# Shaping a minibinder against TonB

The surface covered by this binder had two parts: the edge of a β-strand, with backbone groups available for pairing, and a neighbouring patch of loops and helix bearing nonpolar side chains. It belonged to the energy transducer TonB from Massilia.

Target sequence: MFATTRFAAVLSATLLCLSATQAMAEDRPARLEVAGCEKPEFPTRWQDDGEGGTVTVAYLVDTDGKVVQSKVLESSGAVRVDRASVRAGARCKFEPGAKDGQAALAWAKVKYAWVVE

Starting minibinder, 76 residues: SELRFRIVPNADGSKYDVYAEDGDDHVVPDMEADSPMDAYRKLAELYPEEVEKGRITVFQYDENGNRVGRLAIEVQ

In silico complex, binder last:
Amino acid sequence: MFATTRFAAVLSATLLCLSATQAMAEDRPARLEVAGCEKPEFPTRWQDDGEGGTVTVAYLVDTDGKVVQSKVLESSGAVRVDRASVRAGARCKFEPGAKDGQAALAWAKVKYAWVVE
Amino acid sequence: SELRFRIVPNADGSKYDVYAEDGDDHVVPDMEADSPMDAYRKLAELYPEEVEKGRITVFQYDENGNRVGRLAIEVQ
């Protein structure tokens, strides 16, 4: 008869050292989801006028993935081609950008090559 | 490697049928499209990685079998 009492309550088990693996979230731009274009706007009749070209468009994308502004970064040299390109992406869904690990207002870039042959 | 598709007007000219280009034998489900951009959108559902990498080109043909245009999109 008699027990040793070891009341060593290791109460400082807060040293769980939980997963020190922290995800490194980098800022990233928004990005077009091509499959997310609902009824994409058709280009103008670029084939009928022999107009084609390469256009780079920047879209400002909100945290819901919707375009709130657009800007032609590199023009094709033809206004109708540039405008058709802007419209082609304006109704699309985008993946939002991120800042400090959270979805944020951010720019996306899309390059369209409309080649007439 | 690039995936190339062609679109050809259907019998009444109201839409386009979508096929593989160049004999690569990648299977394309029976599908229609309203335009080169619409075809591109539908192909993005089937080939999301290739679209993301800018590896899809859609060639447009007329009713006589002539190539009249192409569309490629680079997402950045």
């Amino acid at each position: 008869m008699f027990a040793t009492t070891r009341f060593a309550a290791v109460l400082s088990a807060t040293l769980l050292c939980l997963s020190a693996t922290q995800a490194m979230a980098e800022d990233r731009p928004a990005r077009l989801e091509v499959a997310g274009c609902e009824k994409p706007e058709f280009p103008t009749r670029w084939q009928d006028d022999g107009e084609g070209g390469t256009v780079t468009v920047a879209y400002l994308v909100d945290t819901d993935g919707k375009v709130v502004q657009s800007k032609v970064l590199e023009s094709s040299g033809a206004v109708r081609v540039d405008r058709a390109s802007v419209r082609a992406g304006a109704r699309c869904k985008f993946e939002p950008g991120a800042k400090d690990g959270q979805a944020a207002l951010a720019w996306a870039k899309v390059k369209y090559a409309w080649v007439v042959e | 490697s690039e995936l190339r598709f062609r679109i050809v007007p259907n019998a009444d000219g109201s839409k386009y049928d979508v096929y593989a280009e160049d004999g690569d034998d990648h299977v394309v489900p029976d599908m229609e499209a309203d335009s080169p951009m619409d075809a591109y959108r539908k192909l993005a559902e089937l080939y999301p990685e290739e679209v993301e990498k800018g590896r899809i080109t859609v060639f447009q043909y007329d009713e006589n079998g002539n190539r009249v245009g192409r569309l490629a999109i680079e997402v950045q």

The binder laid its fourth strand along target residues Lys109 to Glu117, while its two helices faced the target loop running from Arg31 to Phe42. Every structure and effect described here was computed by modelling, and none was measured. Each mutant was built from, and compared with, the best design so far, called the baseline.

## The paired strand and its neighbours

The first mutant combined Phe59Tyr, at a position without lasting target contact, with Ala72Thr, where the backbone paired with target Ala113. Predicted affinity was higher, and this became the baseline. Thr72 kept the pairing, Tyr59 stayed off the target, and binder Tyr40 lost contact with target Val34. Threonine generally suits β-strands, but the contacts did not explain the gain.

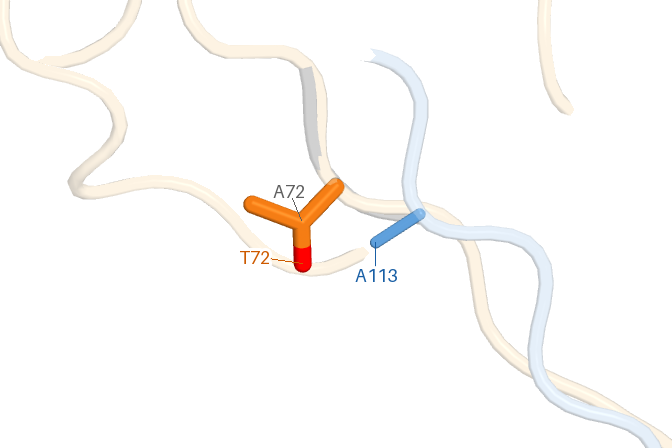
Ala72Thr beside target Ala113, with the old side chain in gray, the new in orange and the target in blue. Each close-up shows one of several predicted models, with close polar atoms joined by dashes; the text counts only contacts that most of the models share.

Next came Glu52Thr, Arg70Leu, Leu71Tyr and Ile73Phe. Glu52 and Arg70 had formed salt bridges with target Arg31 and Glu117, while Leu71 and Ile73 lay against target Trp114 and Tyr112. Predicted affinity was far lower, and the binder could not be placed reliably. Losing charge pairs while enlarging two interface side chains may have been too disruptive.

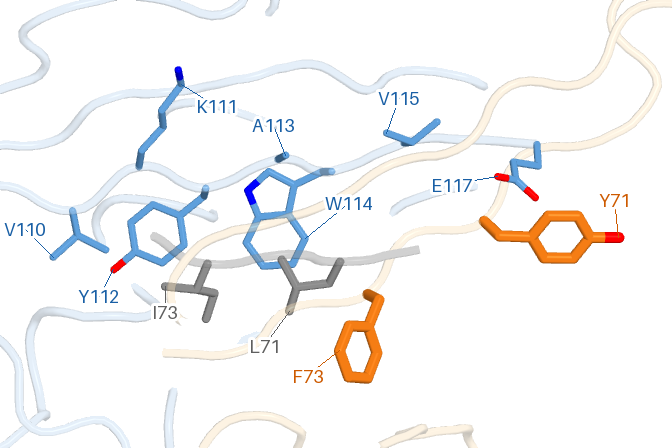
Ile73Phe and Leu71Tyr, overlaid on the baseline pose, near target Tyr112 and Trp114.

Val68Asn, Ile73Glu and Val75Trp all fell on the fourth strand. Val68 had paired with the backbone of target Glu117, Ile73 met target Tyr112, and Val75 touched target Arg31 and Leu32. This mutant was a much poorer predicted binder, with no dependable arrangement. A charge at nonpolar position 73 or crowding at 75 could have been responsible.

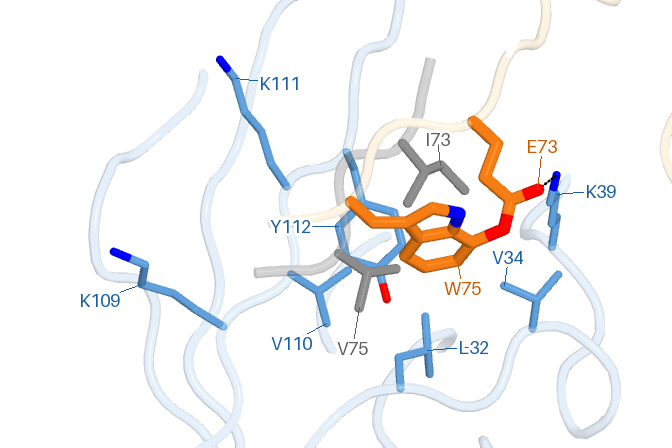
Val75Trp and Ile73Glu near target Leu32, Val110 and Tyr112.

## The helices and the target loop

Another mutant carried Met37Phe, Glu52Gln, Gly69Ala and Arg70His. Met37, on the first helix, had rested against target Pro40, Phe42 and Ala88. Glu52 and Arg70 held their salt bridges, and Gly69 skimmed the surface around target Trp46 and Val116. It was expected to be a stronger binder, and all four substitutions were kept.

Phe37 now reached target Cys37, Pro40, Ala88 and Trp114. Gln52 hydrogen-bonded to the backbone of target Leu32, and His70 to target Glu117, while Ala69 made little contact. The aromatic ring may have filled the nonpolar patch better, though its share could not be separated from the others.

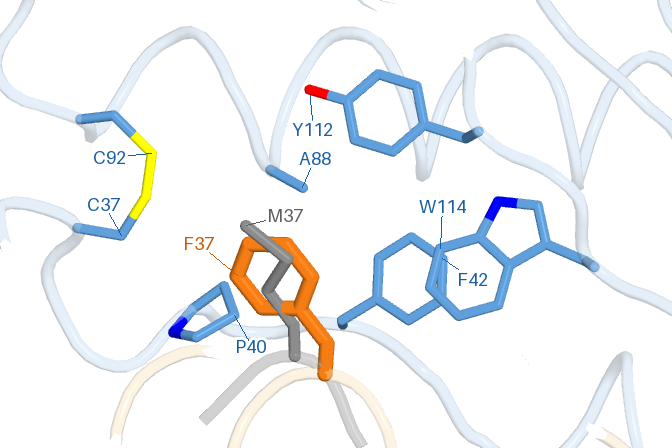
Met37Phe among target Cys37, Pro40, Phe42, Ala88 and Trp114.

Arg41Gln, Gln60Tyr and Gln76Ser followed. Arg41 had stretched along target Cys37, Glu38 and Lys39, Gln60 grazed target Gln47, and Gln76 paired with and leaned on target Lys109. Predicted affinity dropped sharply, and no reliable complex emerged. The shorter side chains at 41 and 76 perhaps gave up useful packing.

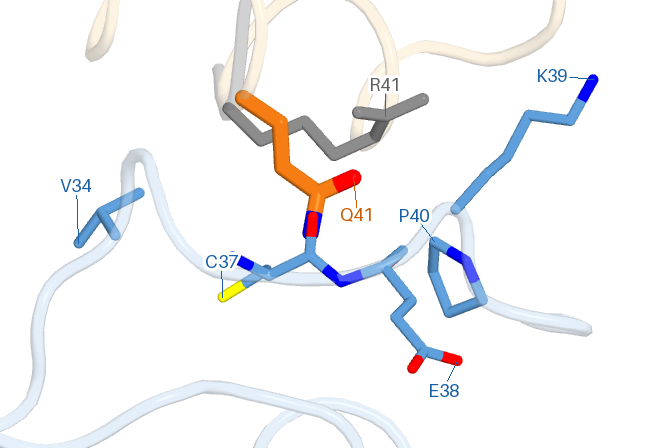
Arg41Gln, overlaid on the baseline pose, beside target Cys37, Glu38 and Lys39.

Glu45Phe altered a helix residue that only brushed target Ala35, alongside Leu71Tyr and Gln76Asp at the contacts with target Trp114 and Lys109. The result was expected to be a far weaker binder, and its placement was uncertain. Leu71Tyr had now appeared in two large losses, suggesting little room for a polar ring there, although it was never tested alone.

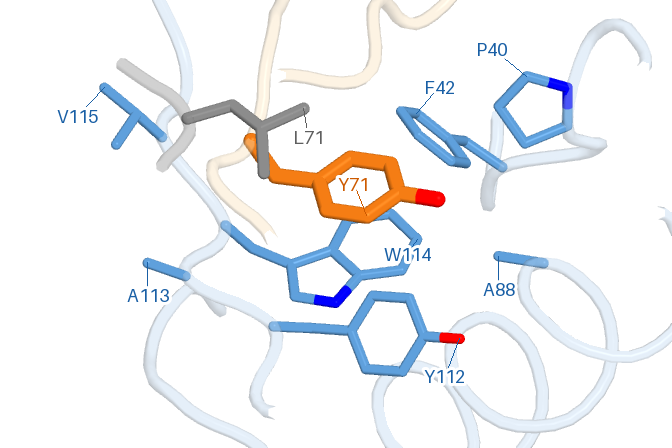
Leu71Tyr near target Phe42, Tyr112 and Trp114.

Then came Arg41Ile, Glu45Lys and Ala69Phe. Arg41 had lain along the target loop, whereas Glu45 and Ala69 made only glancing contacts, with target Ala35 and target Val115 to Glu117 respectively. Predicted affinity rose, making this the baseline.

Ile41 kept contact with target Cys37, and Lys45 settled against target Ala35. Phe69 spread across target Trp46, Gln47, Trp114, Val115 and Val116. Covering that largely hydrophobic surface, which alanine was too small to fill, probably contributed.

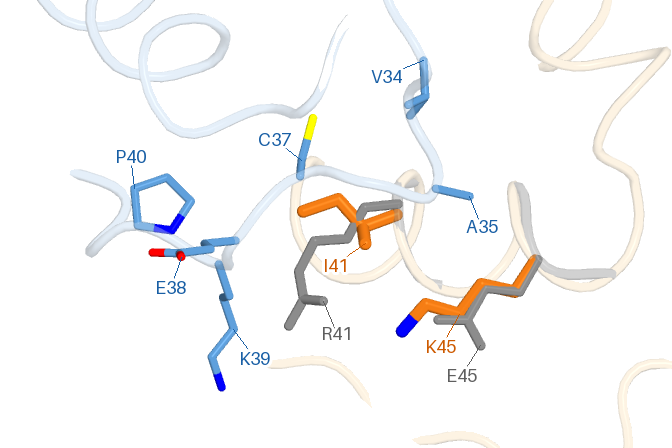
Arg41Ile and Glu45Lys facing target Ala35 and Cys37.

## The middle and end of the paired strand

Asp38Tyr and Lys45Val changed helix residues touching target Lys39 and Ala35, while Thr72Leu and Ile73Tyr changed strand residues opposite target Ala113 and Tyr112. Together they gave a much poorer predicted binder. With no trustworthy structure to inspect, crowding by tyrosine at 73 was only one possible cause.

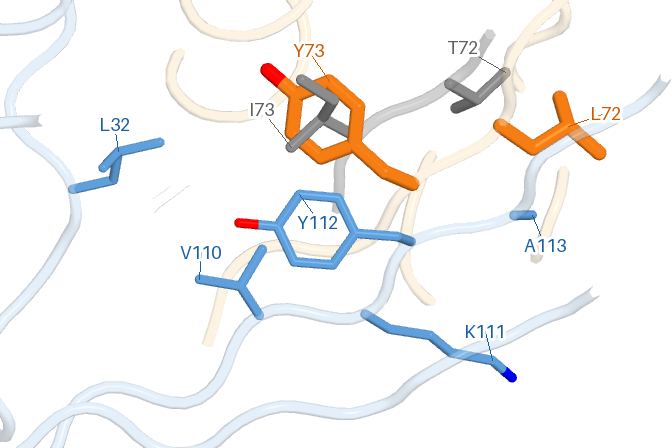
Ile73Tyr and Thr72Leu beside target Tyr112 and Ala113.

Ala44Leu and Val68Leu were also combined with Ile73Tyr. Ala44 had sat against target Val34 and Ala35, Val68 paired with target Glu117, and Ile73 touched target Tyr112. Predicted affinity was far lower, and the binding mode was unresolved. Every mutant replacing Ile73 had fared badly, which suggested a close fit for isoleucine, though leucine at 44 might also have clashed.

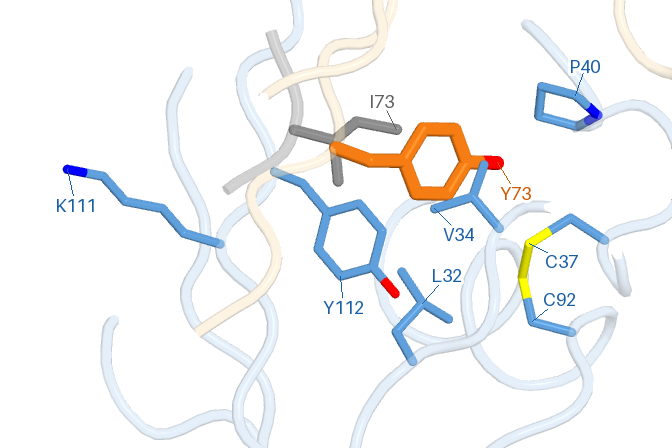
Ile73Tyr near target Leu32, Val34 and Tyr112.

The next set was Gln52Leu, Gln60Tyr and Gln76Tyr. Gln52, on the second helix, had hydrogen-bonded to target Arg31 and the backbone of target Leu32 and Val34. Gln60 lay at the fringe of target Gln47, and Gln76 paired with target Lys109. This mutant was expected to bind much more weakly.

Tyr76 added contact with target Lys111, but neither Leu52 nor Tyr60 engaged the target steadily, and binder Asp34 and Asp38 let go of target Lys39. Leucine's side chain cannot form hydrogen bonds, so a loosened hold on the loop was a likely factor.

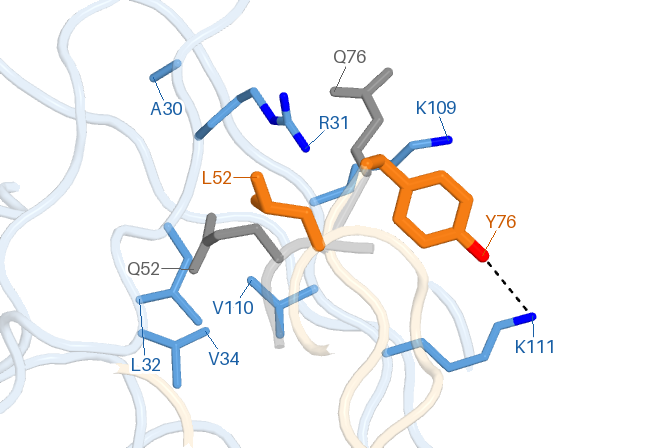
Gln76Tyr and Gln52Leu with target Lys109, Lys111, Arg31 and Leu32.

## The target's aromatic patch and its surroundings

Pro36Leu changed a first-helix residue that just reached target Phe42 and Gln47, and Ile56Val changed one with no persistent target contact. The pair made a better predicted binder and was carried forward. Leu36 now lay against target Trp114, while Val56 remained outside the interface. The added nonpolar contact was a plausible reason, although an internal effect of Val56 remained possible.

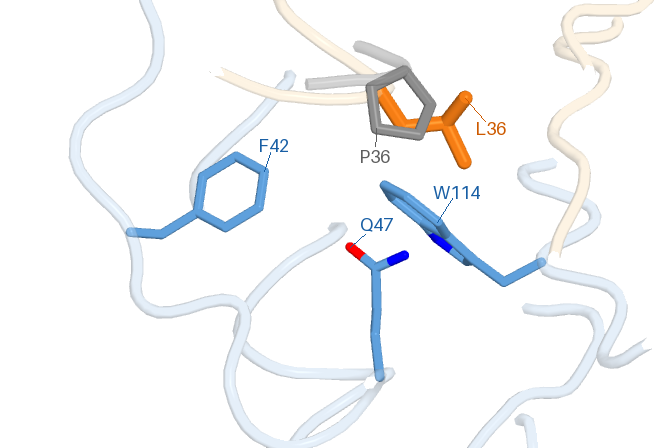
Pro36Leu beside target Phe42, Gln47 and Trp114.

Tyr19Lys, Ser35Asp and Phe69Ala came next. Tyr19 had no regular partner on the target, Ser35 brushed target Pro40, and Phe69 covered the patch around target Trp46 and Trp114. Predicted affinity was lower. Ala69 hardly reached the target, and binder Leu36 lost target Trp114, consistent with poorer burial of that patch.

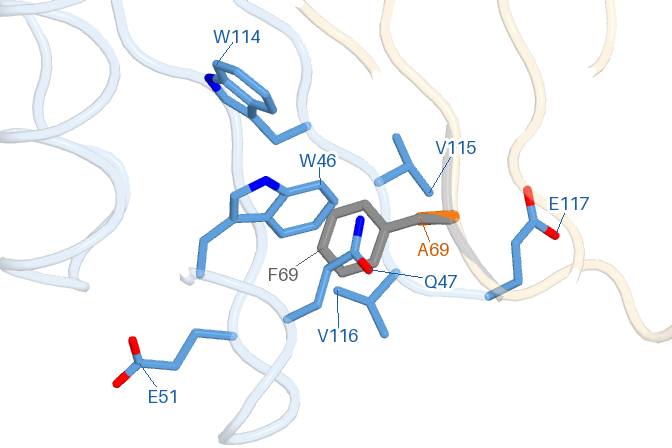
Phe69Ala opposite target Trp46, Gln47 and Trp114.

Phe37Ile replaced the ring touching target Pro40, Phe42 and Ala88, and Gln52Asp replaced the amide bonded to the target loop. A far weaker binder was predicted. The binder shifted position, leaving Ile37 without stable contact and Asp52 only grazing target Arg31 and Leu32. Both may have lacked the reach, and aspartate's side chain cannot donate hydrogen bonds as glutamine's does.

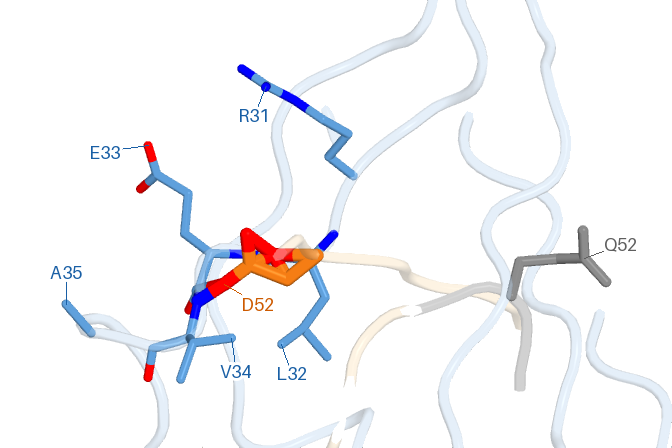
Gln52Asp near target Arg31, Leu32 and Val34, with the old binder overlaid on the new pose.

Val51Ala, at the second helix's contact with target Val34, was paired with Phe69Ala at the aromatic patch. Predicted affinity fell steeply. Ala51 still touched target Val34, but Ala69 left most of the patch uncovered, and binder Ala44 and Gln52 lost contacts with target Ala35 and Arg31. Trimming two separate nonpolar contacts may have compounded the cost.

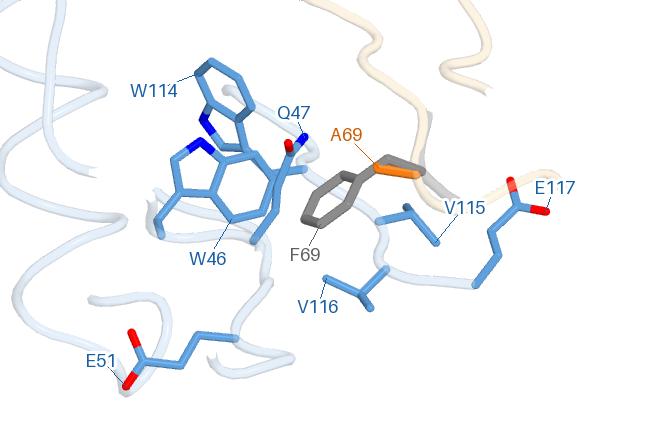
Phe69Ala with target Trp46, Trp114 and Val116.

Asp24Ser, in a loop without sustained target contact, accompanied Ser35Asp near target Pro40 and Phe69Ala at the patch. This was a poorer predicted binder. Ala69 again made only slight contact, and binder Leu36 again parted from target Trp114. The pattern pointed toward the missing ring, although Ser35Asp had recurred too.

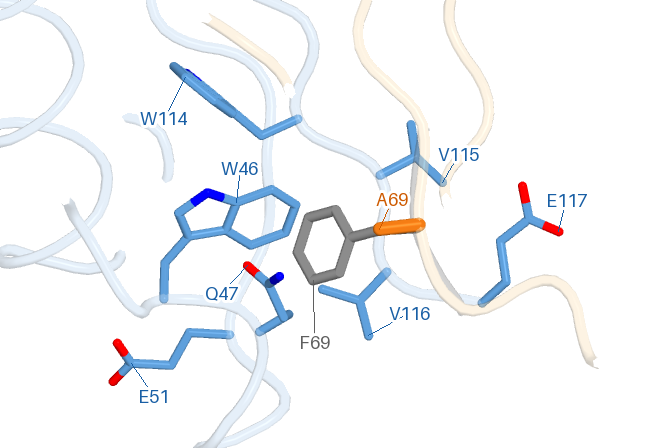
Phe69Ala beside target Trp114, Val115 and Val116.

Phe37Arg changed the residue against target Pro40, Phe42 and Ala88, while Glu74Asp changed one that shared a backbone hydrogen bond and a salt bridge with target Lys111. Expected binding was much weaker, and no convincing complex formed in the model. Placing a charge in a nonpolar site seemed costly, and the shorter aspartate might also have strained the salt bridge.

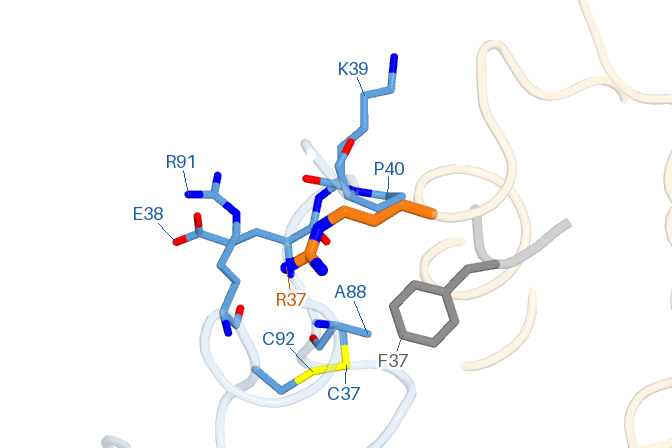
Phe37Arg, overlaid on the baseline pose, near target Pro40, Ala88 and Arg91.

Leu36Ile and Glu74Tyr altered the contact with target Trp114 and the salt bridge with target Lys111. Predicted affinity was essentially unchanged, so the baseline stayed. Ile36 made only light contact, while Tyr74 kept the backbone bond and lay along target Lys111. That packing may have offset what was lost, or neither original contact mattered greatly.

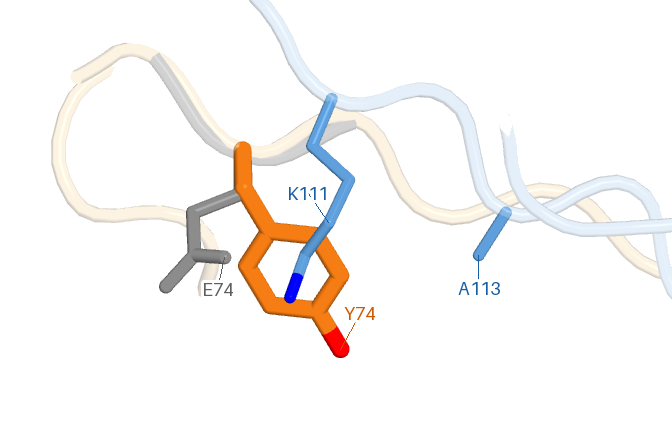
Glu74Tyr beside target Lys111 and Ala113.

Ile41Glu, Arg67Leu, Phe69Ala and Val75Leu were tried together. The old residues had touched, in order, target Cys37, target Glu117, the aromatic patch, and target Arg31 and Leu32. Predicted affinity was far lower.

Glu41 now met target Ala35, Leu67 stayed against target Glu117, and Leu75 touched target Leu32 and Val110. Ala69 scarcely engaged the patch, and binder Gln52 lost its bonds to the target backbone. Weakening both regions at once could have explained the size of the loss.

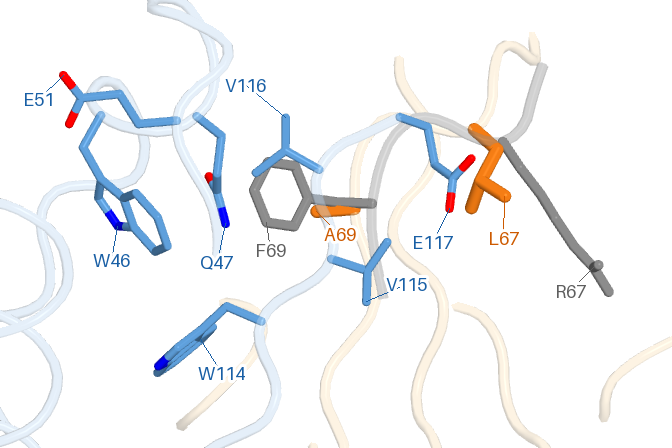
Phe69Ala and Arg67Leu near target Trp46, Trp114 and Glu117.

## The whole interface

The best design was the baseline established by Pro36Leu and Ile56Val, a far better predicted binder than the start. It also carried Met37Phe, Arg41Ile, Glu45Lys, Glu52Gln, Phe59Tyr, Gly69Phe (by way of alanine), Arg70His and Ala72Thr.

Its sequence: SELRFRIVPNADGSKYDVYAEDGDDHVVPDMEADSLFDAYIKLAKLYPEEVQKGRVTVYQYDENGNRVFHLTIEVQ

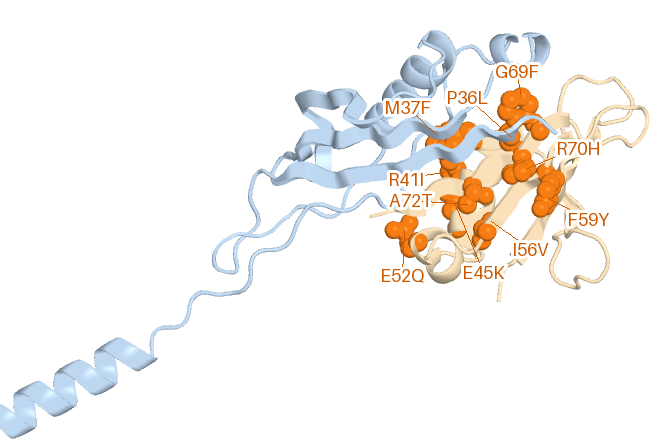
The final complex, with the target in pale blue, the binder in pale orange and side chains that differ from the start as orange spheres.

The predictions favored a binder strand paired along target Lys109 to Glu117, with aliphatic Leu71 and Ile73 against target Trp114 and Tyr112. Around that strand they favored hydrophobic cover: an aromatic ring at binder position 69 over target Trp46 and Trp114, another at 37 against target Pro40, Phe42 and Ala88, and aliphatic side chains at 36 and 41. Along the target loop, they preferred glutamine at binder position 52 for hydrogen bonds to the backbone, with compact Ala44 and Val51 against target Val34. Binder position 74 appeared to accept either glutamate or tyrosine.

The predictions disfavored tyrosine at binder position 71, aromatic or charged residues at 73, arginine or isoleucine at 37, leucine or aspartate at 52, and a return to alanine at 69. Because substitutions always came in groups, these preferences were inferences, firmest where different mutants agreed, as they did at 69 and 73.